# Mutating a minibinder against a heavy-metal-associated domain

The target is a heavy-metal-associated domain-containing protein from Burkholderiales.

Target sequence: MPEHTLLIPDLNCDHCVRSVTAALRALDPQAQVQVKLSQRLVQVITEATPAAVALALTAEGYPPQVEKD

Starting binder: NNEEEAEEIERELRGPGARRLVRLLRRNFPDATDREIRAIARFLVRAVRRDRRRGFSNRQIRRRLRRTLESQSPFVSREDIRILLRLVRRVFD

Predicted structure:
């Protein structure tokens, strides 16, 4: 299953982590989600398309970017 | 809280425009799962309705939506952007 590493600049608290995780699990209940809050990174393993992932997160107020490092 | 937010968003997807949008999305993205279609529809409906409440015209709404979609271009393709904007115009204009 493809892994995506996403930078979420607006990810700034533990509540944000729960919201992002919930959005990804609503999109794909089988998603494996790891959030690295200090780095504002989300790693997700999912069959969902990159577009669906990005738009699901954006709908919640957490638009992702590609990791720039 | 998240439960109240989720219920409000689901109500937004029940409108006649939203149901038509879901049907058109399924037609244009036949390989997408129902969850993917609903996620895309939810994003589009929220974006349009938010800007309508703020008083933006339909043309302004589509321009603002294009900018948001283009900011997601590494994830959302240029062709997908064209399709999504066309569907928003057909449903909400």
């Amino acid at each position: 299953m493809p892994e995506h590493t996403l930078l979420i600049p607006d990810l700034n608290c533990d509540h944000c982590v729960r919201s992002v995780t919930a959005a990804l699990r609503a999109l794909d209940p089988q998603a494996q989600v790891q959030v690295k809050l200090s780095q504002r990174l989300v790693q997700v393993i999912t069959e969902a398309t990159p577009a669906a992932v990005a738009l699901a997160l954006t709908a919640e107020g957490y638009p992702p970017q590609v990791e720039k490092d | 809280n998240n439960e109240e937010e989720a219920e409000e968003i689901e109500r937004e997807l029940r409108g006649p425009g939203a149901r038509r949008l879901v049907r058109l999305l399924r037609r244009n993205f036949p390989d997408a799962t129902d969850r993917e279609i609903r996620a895309i529809a939810r994003f589009l409906v929220r974006a349009v309705r938010r800007d309508r409440r703020r008083g933006f015209s339909n043309r302004q709404i589509r321009r603002r939506l294009r900018r948001t979609l283009e900011s997601q271009s590494p994830f959302v393709s240029r062709e997908d952007i064209r399709i999504l904007l066309r569907l928003v115009r057909r449903v909400f204009d």

All structures and effects described here are predicted by computation, not measured.

## Asn2Tyr, Glu36Tyr, Phe43Gln

The starting binder is the first incumbent, the design to beat. Its Asn2 has no steady contact. On its third helix, Glu36 lies against target Leu27, Ala48 and Ala52 and hydrogen-bonds to the Thr49 backbone, while Phe43 covers target Leu55, Thr58 and Ala59.

Predicted verdict: a large loss. No reliable pose emerges, plausibly because tyrosine crowds one site while glutamine leaves a nonpolar patch poorly covered.

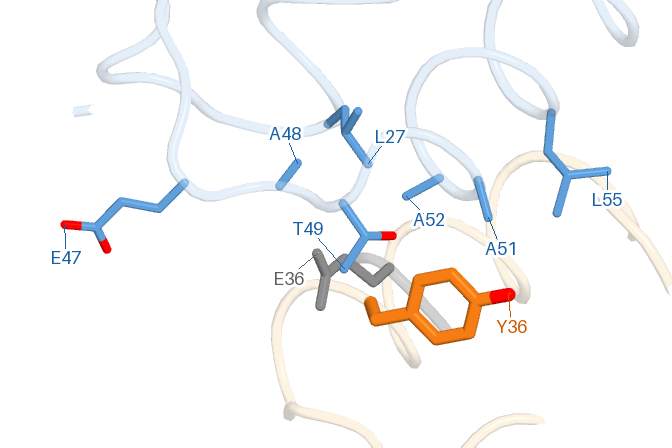
Glu36Tyr near Leu27, Thr49 and Ala52, with the old side chain gray, the new one orange and target residues blue. Throughout, dashed lines are the polar contacts of just the one model drawn; the text counts only contacts that most of the models share.

## Ile40Lys, Phe43Met, Phe75Tyr

Ile40 and Phe43 share target Leu55. The binder's loop residue Phe75 nestles among target Leu6, Pro50, Ala54, Pro64, Gln65 and Val66, with a backbone hydrogen bond to Ala51.

In this candidate, the predicted interaction is greatly weakened. Its placement is uncertain; burying a charge and a hydroxyl against hydrocarbon may be costly.

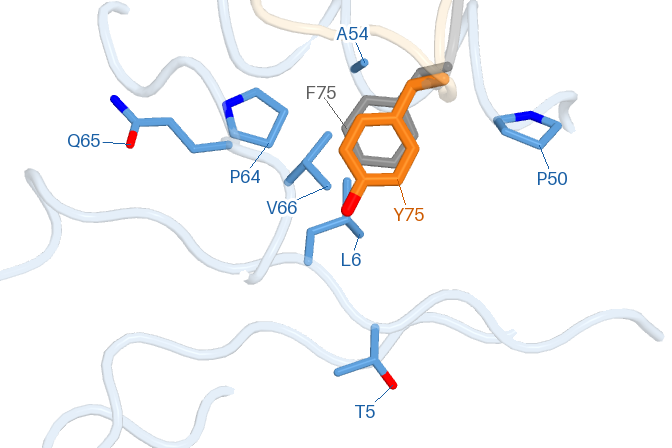
Phe75Tyr among target Leu6, Pro50, Ala54 and Val66.

## Arg42Tyr, Gln72Asn

Arg42 forms a salt bridge with target Glu60. Gln72, on the fourth helix, touches target Pro64 and hydrogen-bonds to its backbone.

Together, these mutations severely impair predicted binding, leaving no dependable pose. Tyrosine cannot supply the charge, and the shorter asparagine may fall short of the backbone.

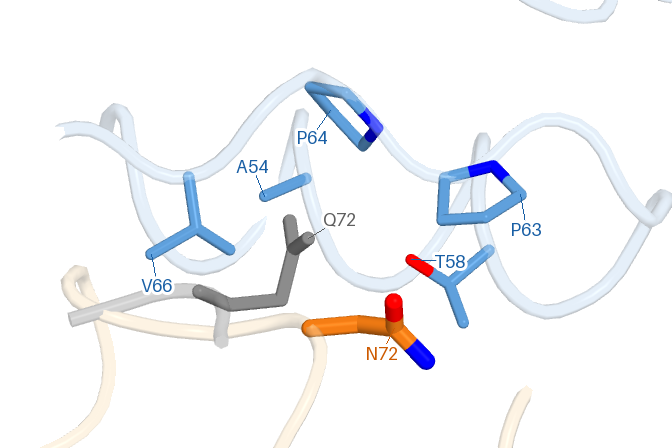
Gln72Asn beside target Thr58 and Pro64.

## Ala39Ser, Phe75Val

Ala39 only grazes target Leu27 and Ala56, whereas Phe75 fills a broad pocket.

Modelled engagement of the target wanes. Ser39 grazes the same residues, but Val75 reaches only Pro50 and Val66. Binder Ile40 and Pro74 also lose their contacts. Valine is probably too small to replace the ring.

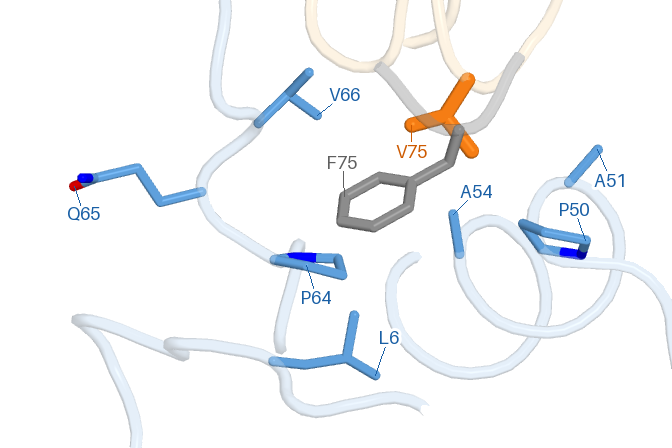
Phe75Val near target Pro50, Pro64 and Val66.

## Glu36Arg, Phe43Asp, Arg46Tyr

Glu36 bonds to the backbone of target Thr49 and Arg46 to that of Ala59, which Phe43 also touches.

The computed verdict is a heavy loss, with no credible complex. Arginine cannot accept a hydrogen bond as glutamate does, and aspartate likely suits neither target Leu55 nor the nearby Glu60.

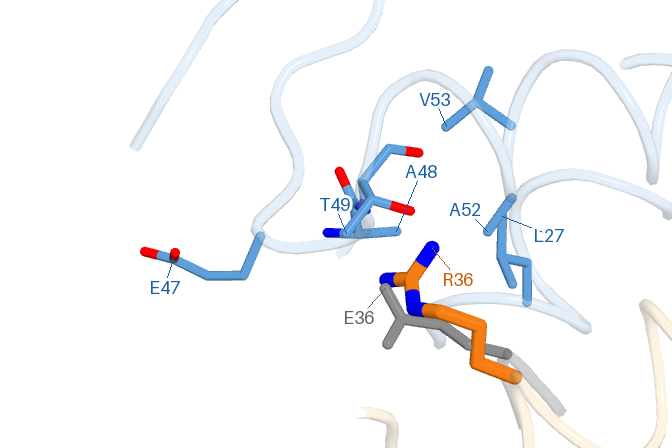
Glu36Arg near target Leu27 and Thr49, with the candidate laid onto the incumbent's pose.

## Asn2His, Arg35Ser, Phe43Arg

Asn2 lacks a steady partner, and Phe43 rests on target Leu55. Arg35 lies along target Leu27 and Pro29 and hydrogen-bonds to the Ala26 backbone.

The modelled interaction becomes much weaker, and the pose is unresolved. Serine presumably lacks the reach needed at 35, while arginine puts charge on a nonpolar patch.

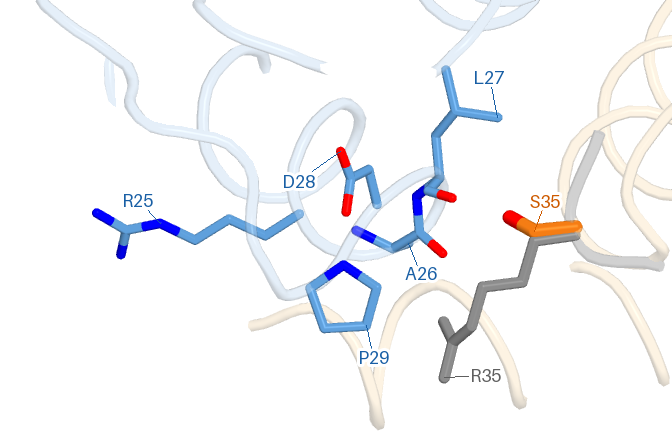
Arg35Ser near target Ala26, Leu27 and Pro29, overlaid on the incumbent's pose.

## Arg35Leu, Leu69His

Arg35 bonds to the backbone of target Ala26, and Leu69 contacts target Leu55.

Introducing this pair sharply impairs predicted binding, and no convincing pose remains. Leucine's side chain cannot hydrogen-bond, and histidine may be too polar for Leu55.

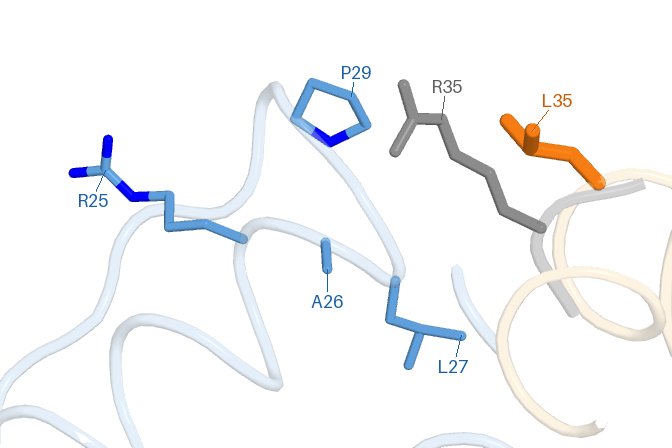
Arg35Leu beside target Ala26, Leu27 and Pro29.

## Glu36Arg, Phe43Trp, Gln72Thr

Glu36 and Gln72 bond to the target backbone at Thr49 and Pro64, and Phe43 covers Leu55.

Predicted engagement falls steeply, without a trustworthy pose. Both hydrogen bonds are at risk, so tryptophan's bulk cannot be singled out.

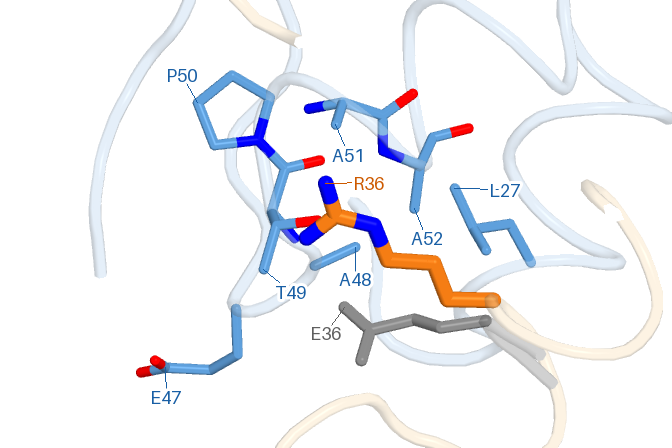
Glu36Arg near target Ala48, Thr49 and Ala52, superposed on the incumbent's pose.

## Pro16Ser, Phe75Tyr, Val76Leu

Pro16 has no steady contact. Phe75 occupies its pocket, and Val76 touches target Ala51 and Leu55.

The predicted result is a large loss. Ser16 stays unengaged and Leu76 keeps both partners, but Tyr75 touches only Pro50 and Ala51, and binder Leu69 leaves Leu55. The larger side chains may unseat the loop.

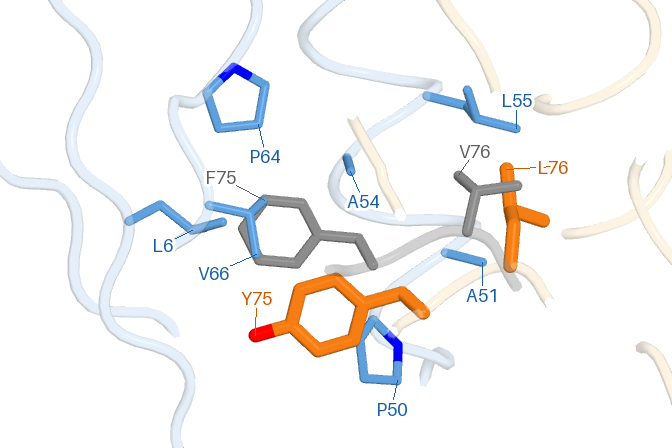
Phe75Tyr and Val76Leu near target Pro50, Ala51 and Leu55.

## Asn1Ser, Glu8Arg

Neither Asn1, at the binder's tip, nor Glu8, in its first helix, steadily touches the target.

In this candidate, the predicted interaction is strengthened, and it becomes the incumbent. Neither new residue gains a steady partner, so their contacts do not explain the gain.

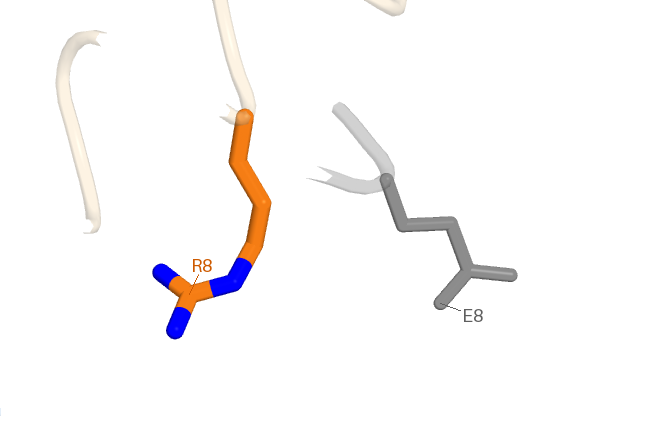
Glu8Arg, with the old binder laid onto the new pose and no target residue close enough to draw.

## Pro74Arg, Phe75Tyr, Val76Leu

These loop residues touch target Val66, the pocket around Pro50, and Ala51 with Leu55, respectively.

The mutations greatly impair modelled binding. Arg74 merely brushes target Val66 and Glu67, Tyr75 retains only Pro50 and Ala54, and Leu76 keeps its partners. Binder Leu69 again leaves Leu55, suggesting that the recurring Tyr75 and Leu76 pair fits poorly.

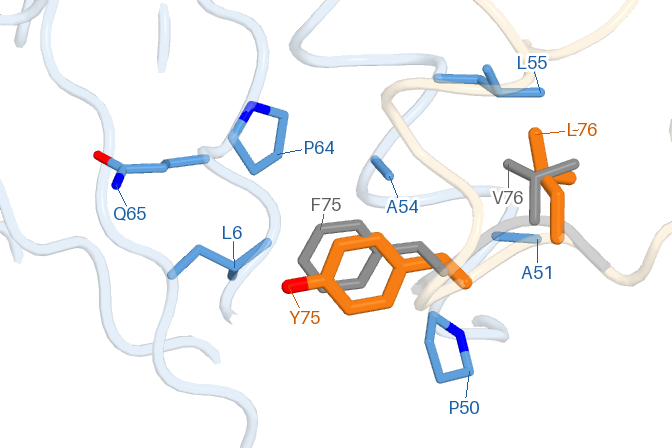
Phe75Tyr and Val76Leu beside target Pro50, Ala54 and Leu55.

## Arg46Leu, Gln72Val, Val76Trp

Arg46 and Gln72 bond to the target backbone at Ala59 and Pro64, while Val76 sits against Ala51 and Leu55.

Computed engagement drops sharply, and no reliable pose is found. Two hydrogen-bonding side chains are gone, and tryptophan may overfill valine's space.

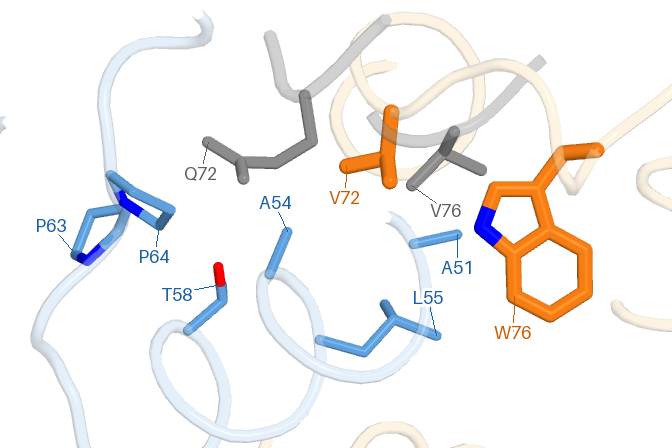
Gln72Val and Val76Trp near target Ala51, Leu55 and Pro64.

## Ser1Gly, Ile40Arg, Leu69Ile

Ser1 has no steady partner; Ile40 and Leu69 both press on target Leu55.

Predicted verdict: a large loss, with the placement uncertain. As with lysine earlier, charge at 40 is a plausible cause, though isoleucine's branching at 69 could contribute.

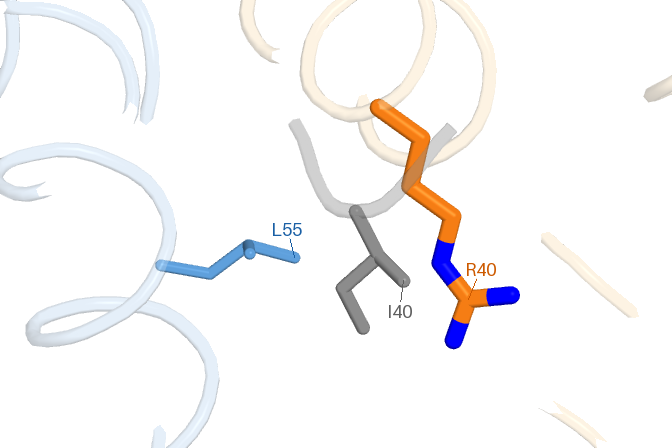
Ile40Arg beside target Leu55.

## Asn2Ser, Ala6Glu, Pro74Glu

In the incumbent, Asn2 now touches target Arg25. Ala6 has no steady contact, and Pro74 rests on target Val66.

The modelled interaction grows stronger, and this candidate becomes the incumbent. Ser2 and Glu74 keep the old contacts, and Glu6 reaches target Ala26. Binder Gln72 stops packing against Pro64 but retains its hydrogen bond. The added contact may help, although no mutation is tested alone.

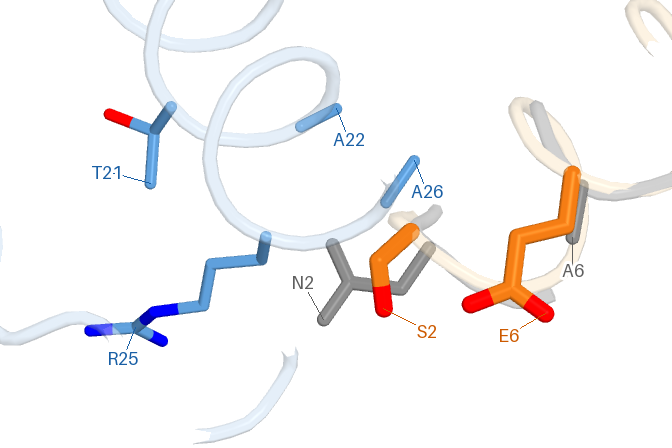
Asn2Ser and Ala6Glu near target Ala22, Arg25 and Ala26.

## Glu36Asn, Gln72Glu, Glu74Gln

Glu36 touches target Leu27 and Ala52 and bonds to the Thr49 backbone. Gln72 bonds to the backbone of target Pro64, and Glu74 touches Val66.

This combination strongly impairs predicted binding. Asn36 touches Ala48 and Ala52 without the hydrogen bond, Glu72 bonds to Thr58 instead, and binder Glu6 leaves Ala26. Gln74 adds a bond to the Val66 backbone, which apparently cannot compensate.

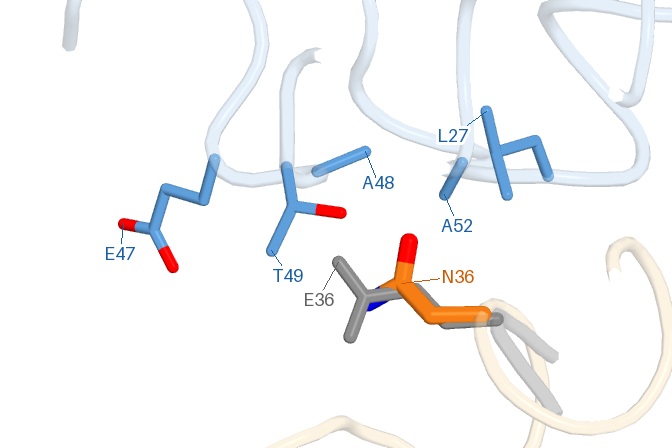
Glu36Asn near target Ala48, Thr49 and Ala52.

## Ser2Glu, Arg35Leu, Glu36Met

Ser2 touches target Arg25, while Arg35 and Glu36 bond to the target backbone at Ala26 and Thr49.

Predicted engagement wanes severely, leaving no dependable pose. Leucine and methionine could cover target Leu27, but probably cannot make up for the two hydrogen bonds.

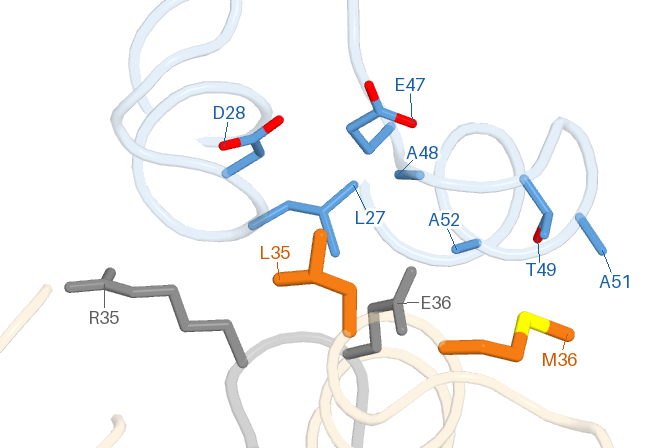
Glu36Met and Arg35Leu near target Leu27 and Thr49.

## Glu36Met, Leu69Val, Gln72His

Glu36 and Gln72 hold the target backbone at Thr49 and Pro64, and Leu69 meets Leu55.

The computed verdict is a major loss, with the pose unresolved. Methionine gives up the polar group, valine shortens the reach, and histidine may not match glutamine's geometry.

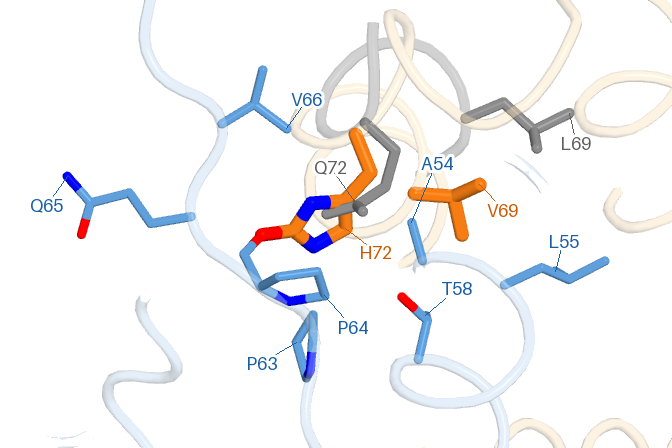
Gln72His and Leu69Val near target Leu55, Thr58 and Pro64.

## Glu5Arg, Glu36Asp, Glu74Arg

Glu5 touches target Ala22 and Ala26, close to the like-charged Glu60. Glu36 contacts target Leu27, Thr49 and Ala52, and Glu74 touches Val66.

In this candidate, the predicted interaction is far weaker. Yet Arg5 gains a salt bridge with Glu60, Asp36 bonds to both backbone and side chain of Thr49, and Arg74 keeps Val66. However, Asp36 misses Leu27, binder Arg35 shifts its bond from Ala26 to Leu27, and binder Leu69 leaves Leu55. The shorter acid may pull the helix out of position, but the contacts do not settle the cause.

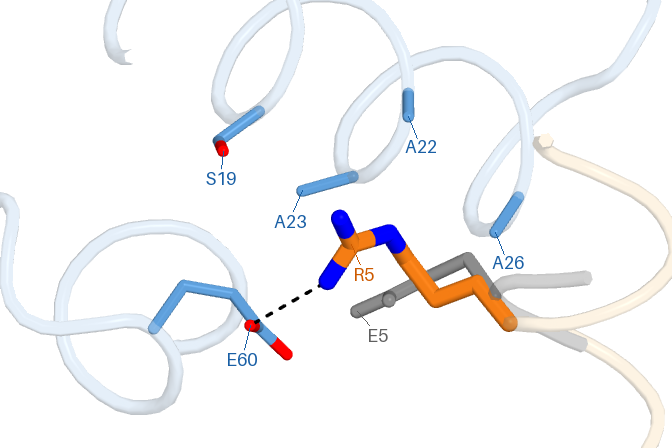
Glu5Arg near target Ala22, Ala26 and Glu60.

## The final design and what the target favors

The best design carries Asn1Ser, Asn2Ser, Ala6Glu, Glu8Arg and Pro74Glu. It is predicted to bind better than the start, with a confidently modelled interface.

Final binder: SSEEEEERIERELRGPGARRLVRLLRRNFPDATDREIRAIARFLVRAVRRDRRRGFSNRQIRRRLRRTLESQSEFVSREDIRILLRLVRRVFD

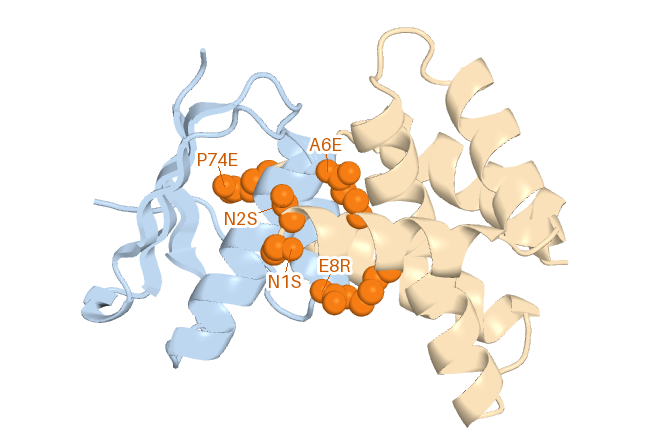
The final complex, with the target pale blue, the binder pale orange and the side chains that differ from the start as orange spheres.

Because mutations always come in groups, preferences at single positions are inferences. The predictions favor a nonpolar center, with binder Ile40, Phe43, Leu69 and Val76 surrounding target Leu55, and Phe75 filling the pocket between target Pro50 and Val66. Around it they favor long polar side chains: Arg35, Glu36, Arg46 and Gln72 bonding to the target backbone, and Arg42 and Arg46 pairing with target Glu60.

The binder's first helix and position 74 appear to offer room for change. The predictions argue against adding charge to the center, resizing its side chains, or shortening or removing the polar groups that reach the target backbone, even when a new bond forms elsewhere.